# Reading the interface of a minibinder for an MmcQ/YjbR protein

The target is an MmcQ/YjbR family DNA-binding protein from Pseudomonadota. The site spans several β-strands and their neighbouring loops, with a mixture of aromatic, aliphatic and basic side chains.

Target sequence: MKYSTVRTFAMSLPDVSDEPHHNFGSFRVKGKIFVTVPPGEEFIHIFIPDERRDEVLELYSSFAEKLLWGSKVLGVRVQLARADAAVVKRLVRQAWEHKAPKRKGA

The binder has 64 residues and faces this site with two helices.

Starting binder sequence: SEREEKFADLESDYDFVIVQMEYYMELIRNSSSEEERARARKILRSLKKEKEELYEQIMALKNQ

Predicted structure:
Amino acid sequence: MKYSTVRTFAMSLPDVSDEPHHNFGSFRVKGKIFVTVPPGEEFIHIFIPDERRDEVLELYSSFAEKLLWGSKVLGVRVQLARADAAVVKRLVRQAWEHKAPKRKGA
Amino acid sequence: SEREEKFADLESDYDFVIVQMEYYMELIRNSSSEEERARARKILRSLKKEKEELYEQIMALKNQ
């Protein structure tokens, strides 16, 4: 899938901003990061909950892998050229839901 | 609260710094270009400083 499709979908979610830093793109929901974009836009990092990570890596290993810092798994790294768009949009929404503050509305 | 929101924002920024550090560390390891590695090291030094500053802010906020 194309990065522009990811950006359009991420920006369609409530309270989302695009905030680049050190040549990375980042999508934030009320200041909290749920997707980052390494330079070159070949990959994205999706910050899904730990309990969903293992299933994603098992089912979609052709385009998704662990995003690690030492022993800590921060999320998944997705290669966009190989990725299924419906799957990526689902993961992006899950990450947005995971990072969004418990809001009121009412 | 404002304090809880500030905490969450600082932690989010800290995790982003970690993700960027990992990218530039990997780039330094794998690049065959001396110029690319040098630029990545400069960015990595800046990220290490940002990490320390964020950590200090997180700890200061915990002590309020």
């Amino acid at each position: 899938m194309k990065y522009s499709t990811v950006r359009t979908f991420a920006m369609s979610l409530p309270d989302v901003s695009d905030e680049p830093h050190h040549n990375f793109g980042s999508f934030r929901v009320k200041g909290k990061i749920f997707v980052t974009v390494p330079p070159g836009e070949e990959f994205i990092h999706i910050f899904i909950p730990d309990e969903r990570r293992d299933e994603v890596l098992e089912l979609y290993s052709s385009f998704a892998e662990k995003l690690l810092w030492g022993s800590k798994v921060l999320g998944v790294r997705v290669q966009l050229a190989r990725a299924d768009a419906a799957v990526v949009k689902r993961l992006v929404r899950q990450a947005w839901e995971h990072k969004a503050p418990k809001r009121k509305g009412a | 609260s404002e304090r809880e929101e500030k905490f969450a924002d600082l932690e989010s920024d800290y995790d982003f710094v970690i993700v960027q550090m990992e990218y530039y560390m990997e780039l330094i390891r794998n690049s065959s270009s001396e110029e690319e590695r040098a630029r990545a090291r400069k960015i990595l030094r800046s990220l290490k400083k940002e990490k320390e500053e964020l950590y200090e802010q997180i700890m200061a906020l915990k002590n309020q």

Nothing here is measured: the structures and outcomes all come from computational prediction. Each round makes one substitution in the current lead, meaning the best binder so far.

## The middle of helix 1

Round 1. What does Tyr23→Asn do, exchanging an aromatic ring for a short amide?

Result: The modelled interface deteriorates sharply. Tyr23 rests against the target's Phe24 and Pro39, whereas the variant has no reliable placement. Asparagine is probably too small and polar to cover that surface.

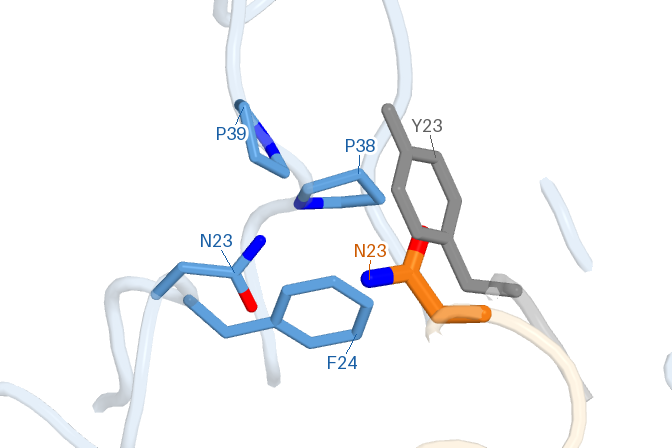
Tyr23→Asn near target Asn23, Phe24, Pro38 and Pro39, with the old side chain gray, the new one orange and target residues blue. Throughout, dashed lines are the polar contacts of just the one model drawn; the description keeps to bonds found in a majority of the models.

Round 2. How does a long, charged side chain fare in Val19→Arg?

Result: It is predicted to destabilize the complex severely. Val19 lightly brushes a largely nonpolar target patch that includes Phe24, Phe47, Leu67 and Leu74. The variant cannot be docked with confidence, plausibly because arginine brings bulk and charge into a confined space.

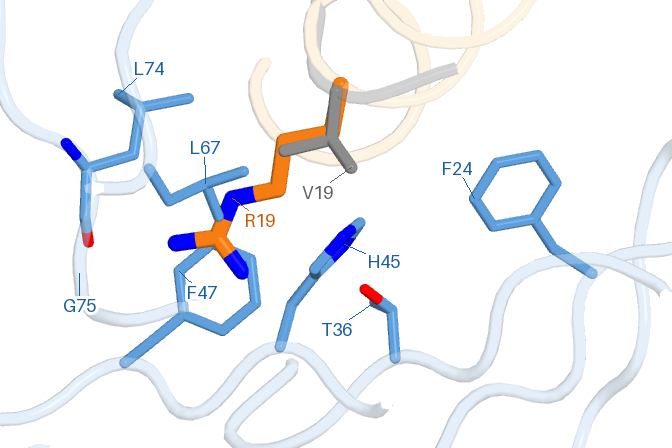
Val19→Arg, overlaid on the earlier pose, among target Phe24, His45, Phe47, Leu67 and Leu74.

Round 3. What follows when Asp13→Met replaces an acid with a flexible, nonpolar chain?

Result: The modelled interface improves, and Met13 is carried forward. A salt bridge to target Arg28 gives way to packing against target His21. Binder Gln20 also gains packing on that histidine and a hydrogen bond to its backbone. Covering the ring may be worth more than the charge pair.

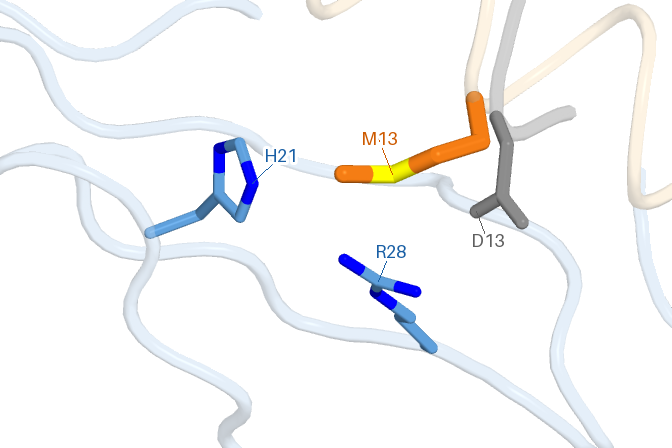
Asp13→Met beside target His21 and Arg28.

Round 4. What about Gln20→Asp, a shorter side chain with a negative charge?

Result: A large destabilization is predicted. Gln20 hydrogen-bonds to the side chain and backbone of target His21, and lies against both that residue and target Phe24. With aspartate, no dependable pose emerges. It has less reach and lacks the amide's hydrogen-bond donor, and either could matter.

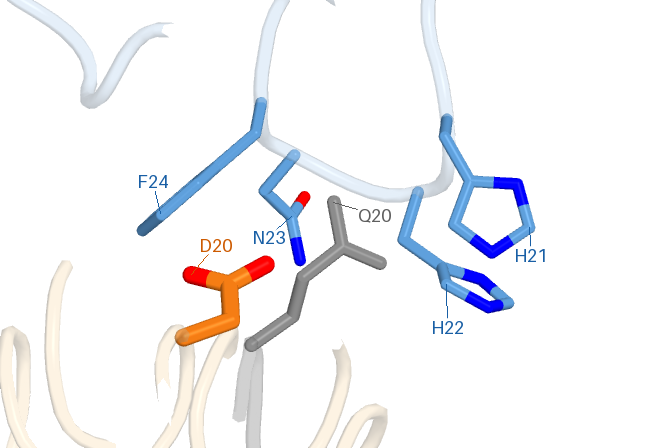
Gln20→Asp with target His21, His22, Asn23 and Phe24.

## Around the target's histidine loop

Round 5. On helix 2, what is the effect of Ser46→Tyr?

Result: The modelled interface deteriorates greatly. Ser46 only grazes target His22, yet the variant's position becomes uncertain. The ring might crowd the loop, but so light a contact does not establish a cause.

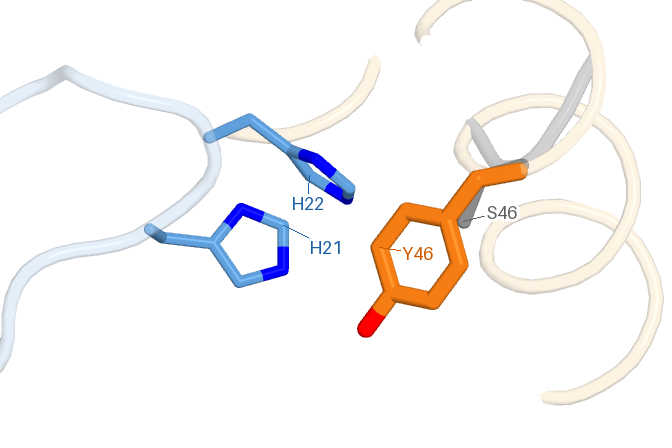
Ser46→Tyr, overlaid on the earlier pose, near target His21 and His22.

Round 6. Back on helix 1, how does Tyr23→Leu compare with the current lead?

Result: Leucine is predicted to destabilize the complex strongly. Where tyrosine meets target Phe24 and Pro39, leucine supports no convincing arrangement. Nonpolar character alone seems insufficient.

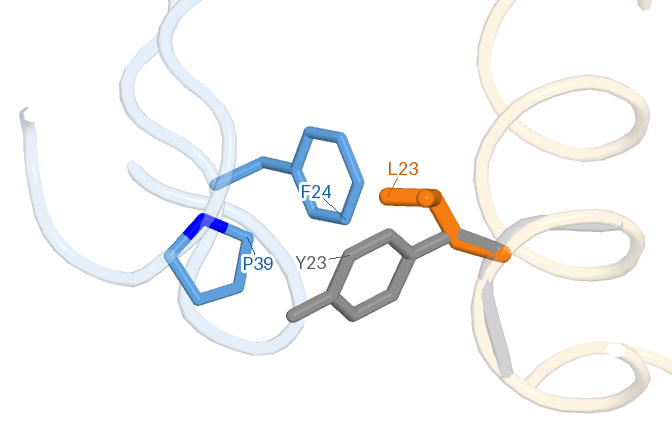
Tyr23→Leu, overlaid on the earlier pose, beside target Phe24 and Pro39.

Round 7. And Tyr23→Ile, which branches closer to the backbone?

Result: Again the modelled interface deteriorates sharply, leaving the binder without a trustworthy pose. Asparagine, leucine and isoleucine all lack tyrosine's length and flat ring, which suggests that target Phe24 and Pro39 favor that shape.

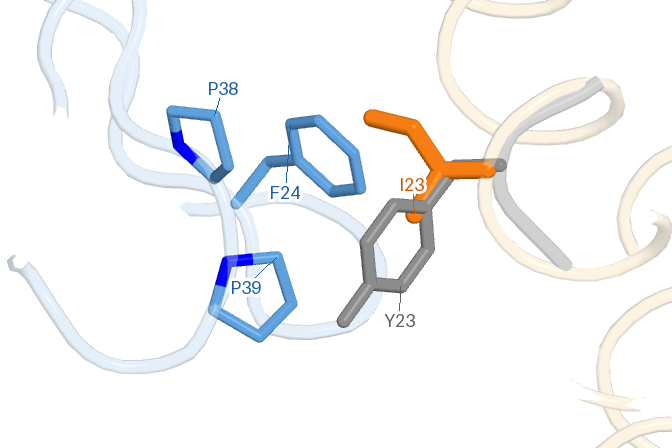
Tyr23→Ile, overlaid on the earlier pose, with target Phe24, Pro38 and Pro39.

## Across the target's strands

Round 8. What happens when Val19→Trp puts a large aromatic group on helix 1?

Result: The prediction is a severely destabilized complex. Val19 has no persistent target contact in the current lead, but the tryptophan variant cannot be placed reliably. Together with arginine, this points to a size limit: few contacts need not mean spare room.

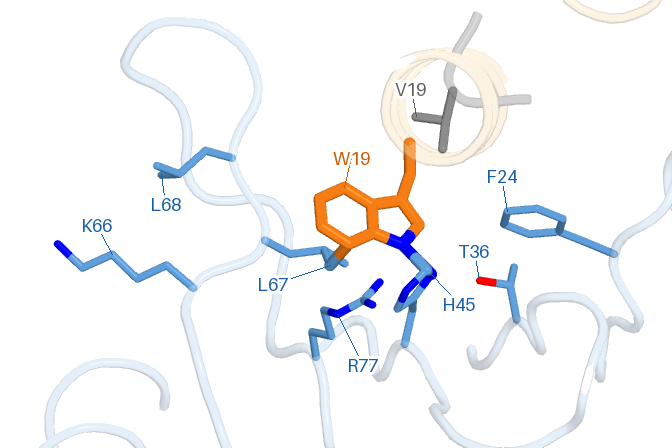
Val19→Trp among target Phe24, Thr36, His45, Leu67 and Arg77.

Round 9. Next door, what comes of exchanging isomers with Ile18→Leu?

Result: The substitution is predicted to stabilize the complex and joins the current lead. Ile18 touches target Trp69 in the starting design but has no steady partner once Met13 is present. Leu18 packs against that tryptophan, while binder Val19 gains contact with target His45 and Phe47, and binder Ala8 with target Lys32. Leucine's shape and greater preference for helices may seat the whole helix better.

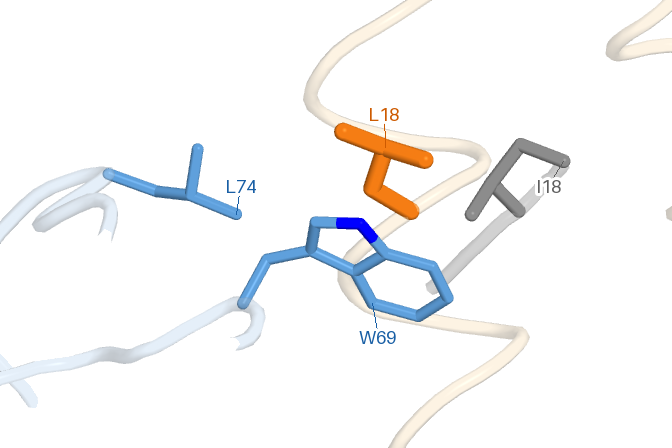
Ile18→Leu beside target Trp69 and Leu74.

## The flanks of the site

Round 10. How does helix 2 respond to the polar substitution Leu47→Asn?

Result: The modelled interface holds about level, so Leu47 stays. Packing on target His22 fades to a light touch, and binder Tyr24 loses its hydrogen bond to target Asn23. Meanwhile, binder Gln20 picks up target His22 and moves its hydrogen bond from the side chain of target His21 to the backbone. These shifts may offset each other.

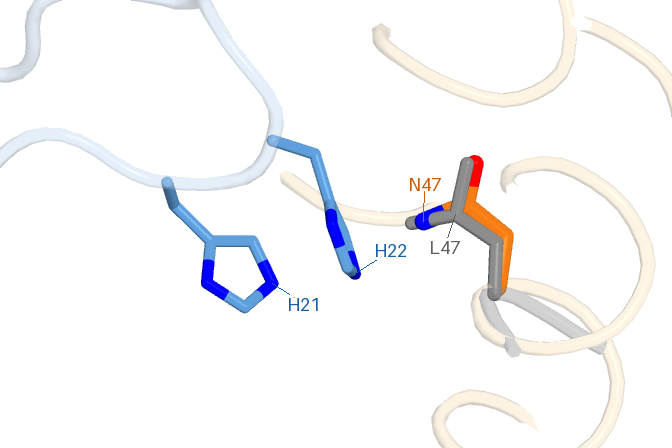
Leu47→Asn near target His21 and His22.

Round 11. Early in helix 1, what does Asp9→Ile bring?

Result: The modelled interface improves, and Ile9 is kept. Aspartate forms a salt bridge with target Lys32, while isoleucine lies against target Gly31 and Lys32. Lysine has a hydrocarbon stem as well as a charged tip, and packing there may outweigh a salt bridge that competes with water.

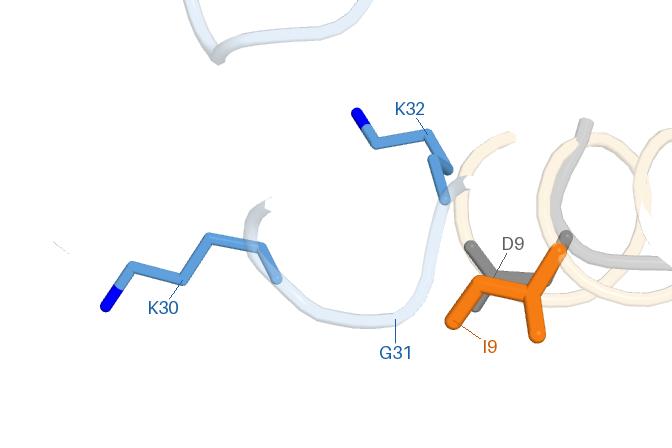
Asp9→Ile with target Lys30, Gly31 and Lys32.

Round 12. One turn along, what is the effect of Ser12→Val?

Result: Valine is predicted to destabilize the complex greatly. Ser12 sits against target Ile33 and hydrogen-bonds to its backbone, whereas the variant finds no clear binding mode. Valine lacks the hydroxyl, and its branching probably obstructs so close an approach.

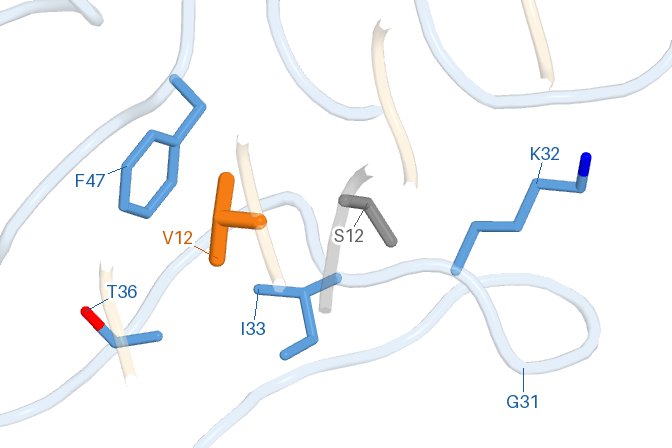
Ser12→Val near target Gly31, Lys32, Ile33, Thr36 and Phe47.

## Helix 1 along the loops

Round 13. What changes when Gln20→Phe replaces an amide with a ring?

Result: The modelled interface deteriorates markedly. Phenylalanine packs against target His21, His22 and Phe24, but the hydrogen bond to His21 is gone. Target His22 also loses its hydrogen bond with binder Tyr24 and its packing with binder Ile43 and Leu47. The ring seems to disturb its neighbours' fit, and gains elsewhere, including a salt bridge from binder Glu26 to target Arg77, do not compensate.

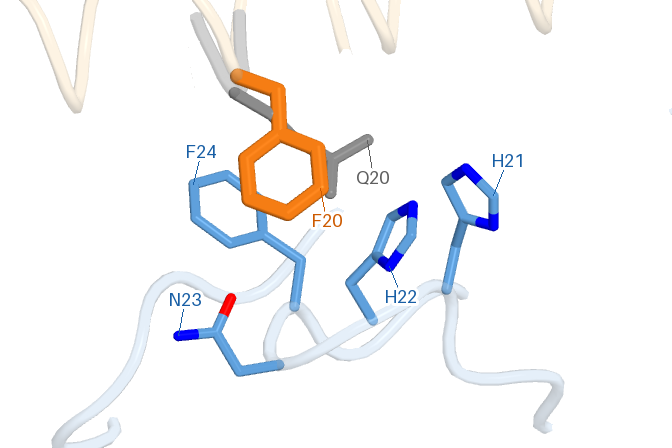
Gln20→Phe beside target His21, His22, Asn23 and Phe24.

Round 14. How does Tyr24→Arg, one turn further on, fare?

Result: Strong destabilization is predicted. Tyr24 hydrogen-bonds to target Asn23 and the backbone of target His22, and leans on target Phe24. With arginine, the binder adopts another pose, in which the new side chain merely skims target Glu51. Being able to donate hydrogen bonds is apparently not enough.

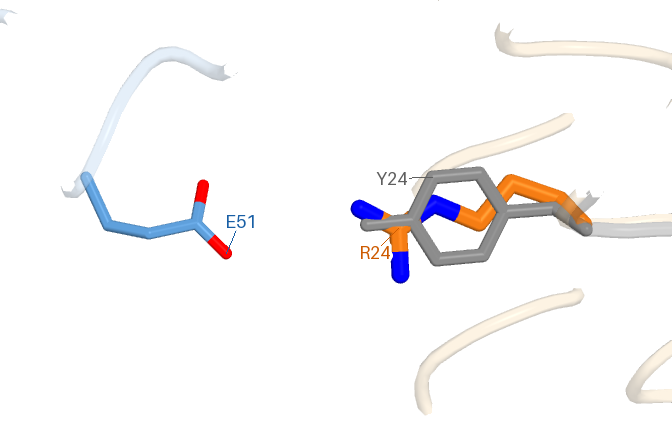
Tyr24→Arg near target Glu51, with the old binder overlaid on the new pose.

Round 15. What does a longer acid than the original aspartate do in Met13→Glu?

Result: The modelled interface deteriorates, so Met13 remains. The salt bridge to target Arg28 returns at the expense of packing on target His21. Both acids make that bridge and both trail methionine, supporting the inference that packing matters more here.

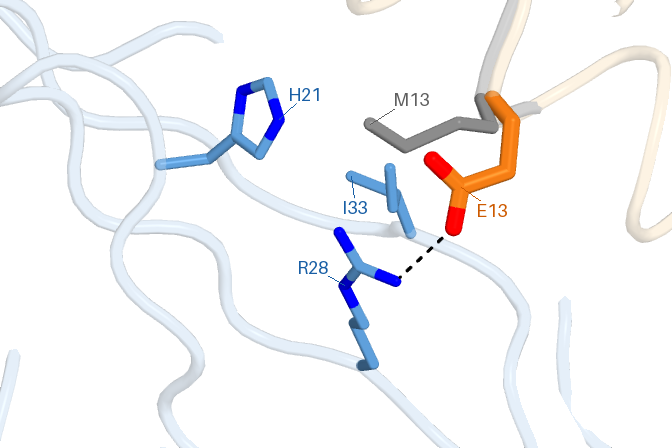
Met13→Glu with target His21, Arg28 and Ile33.

Round 16. What follows from introducing a positive charge with Ile9→Arg?

Result: Predicted stability is essentially unchanged, and the current lead keeps Ile9. Arginine covers the same target residues, Gly31 and Lys32, and binder Glu5 gains contact with target Pro101. Arginine's hydrocarbon stem may stand in for isoleucine.

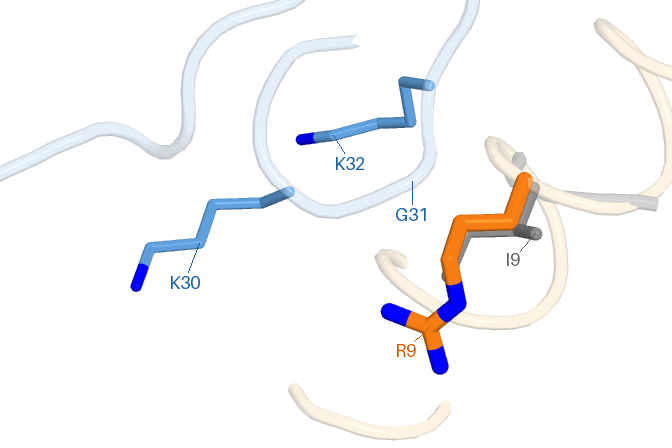
Ile9→Arg beside target Lys30, Gly31 and Lys32.

Round 17. How does a flexible amine perform in Tyr24→Lys?

Result: The modelled interface deteriorates steeply. The pose changes, and lysine finds no lasting partner to replace target His22, Asn23 and Phe24. Both basic replacements relocate the binder, suggesting that tyrosine's ring and hydroxyl help set its orientation.

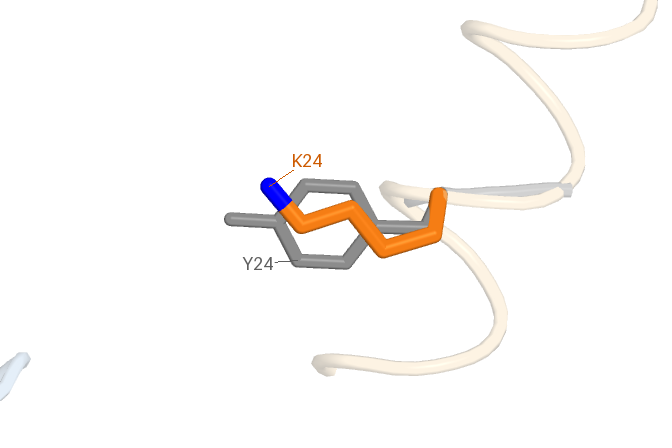
Tyr24→Lys, with the old binder overlaid on the new pose and no target residue near enough to draw.

Round 18. What does Gln20→Asp do now that the binder carries Ile9 and Leu18?

Result: It is again predicted to destabilize the complex severely. Glutamine still hydrogen-bonds to target His21 and packs against it and target Phe24, while the aspartate variant has no credible placement. The gains elsewhere do not appear to make this amide dispensable.

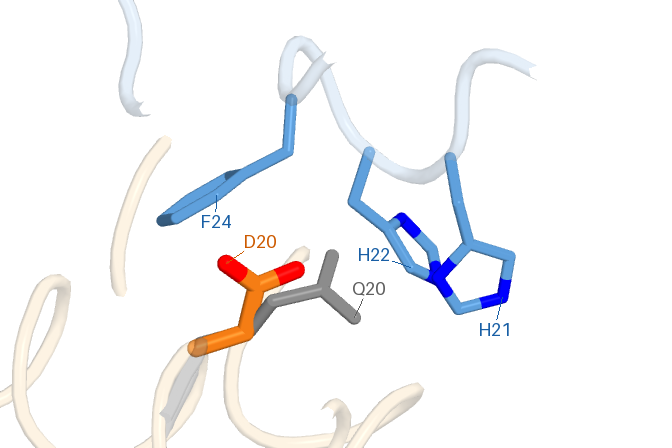
Gln20→Asp, overlaid on the earlier pose, near target His21, His22 and Phe24.

Round 19. In the middle of helix 1, what is the effect of Phe16→Thr?

Result: The modelled interface deteriorates, and Phe16 is retained. Its ring spans target His21, Phe24, Ser26, Ile33 and Thr36, of which threonine reaches only Ile33. Binder Ser12 and Met13 gain contact with target Lys32 and Ile33, respectively, but binder Tyr24 loses its hydrogen bond to target Asn23. The smaller side chain probably leaves this hollow underfilled.

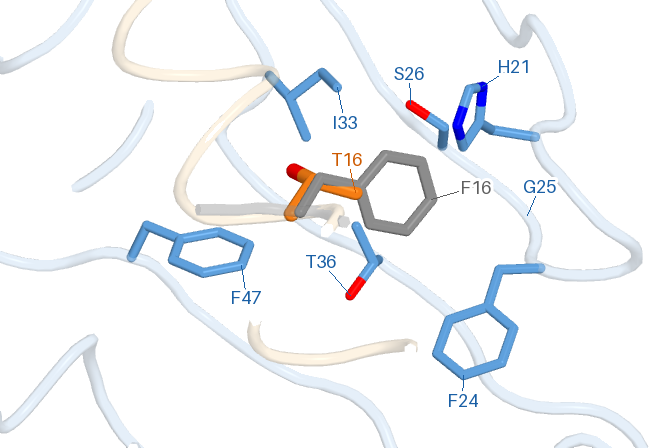
Phe16→Thr among target His21, Phe24, Ser26, Ile33 and Thr36.

## The interface as a whole

The best design combines Asp9→Ile, Asp13→Met and Ile18→Leu. Its modelled interface is greatly improved over the start and is predicted with confidence.

Final binder sequence: SEREEKFAILESMYDFVLVQMEYYMELIRNSSSEEERARARKILRSLKKEKEELYEQIMALKNQ

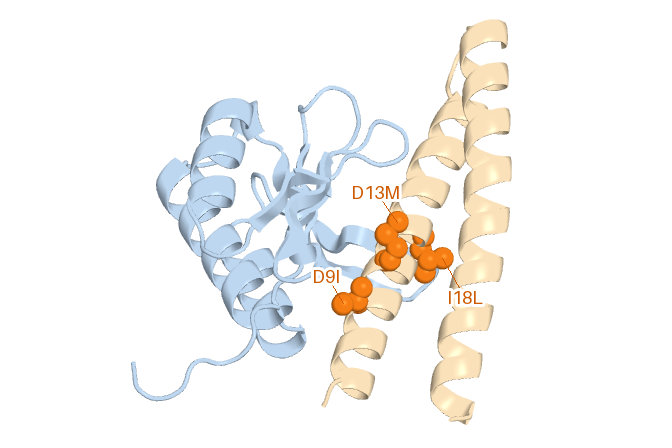
The whole final complex, with the target pale blue, the binder pale orange and the side chains that differ from the start as orange spheres.

What does this target want from a binder? The predictions favor an interface carried mainly by helix 1. Binder Phe16, Tyr23 and Tyr24 gather aromatic rings around target Phe24. Hydrogen bonds come from the small Ser12, the amide of Gln20 and Tyr24. Position 19 does best with compact valine among the residues tried, and position 18 with leucine against target Trp69.

At binder positions 9 and 13, the predictions favor packing over acidic salt bridges: isoleucine or arginine at 9, and methionine at 13. Helix 2 meets the target's histidine loop through Ile43, Leu47 and Glu50, with asparagine tolerated at 47. Binder Glu5 and Asp15 pair with target Lys32 and Lys72, respectively, though no round tests those bridges.

The predictions argue against bulky side chains at binder positions 19 and 46, valine at 12, aspartate or phenylalanine at 20, and giving up the rings at 16, 23 and 24.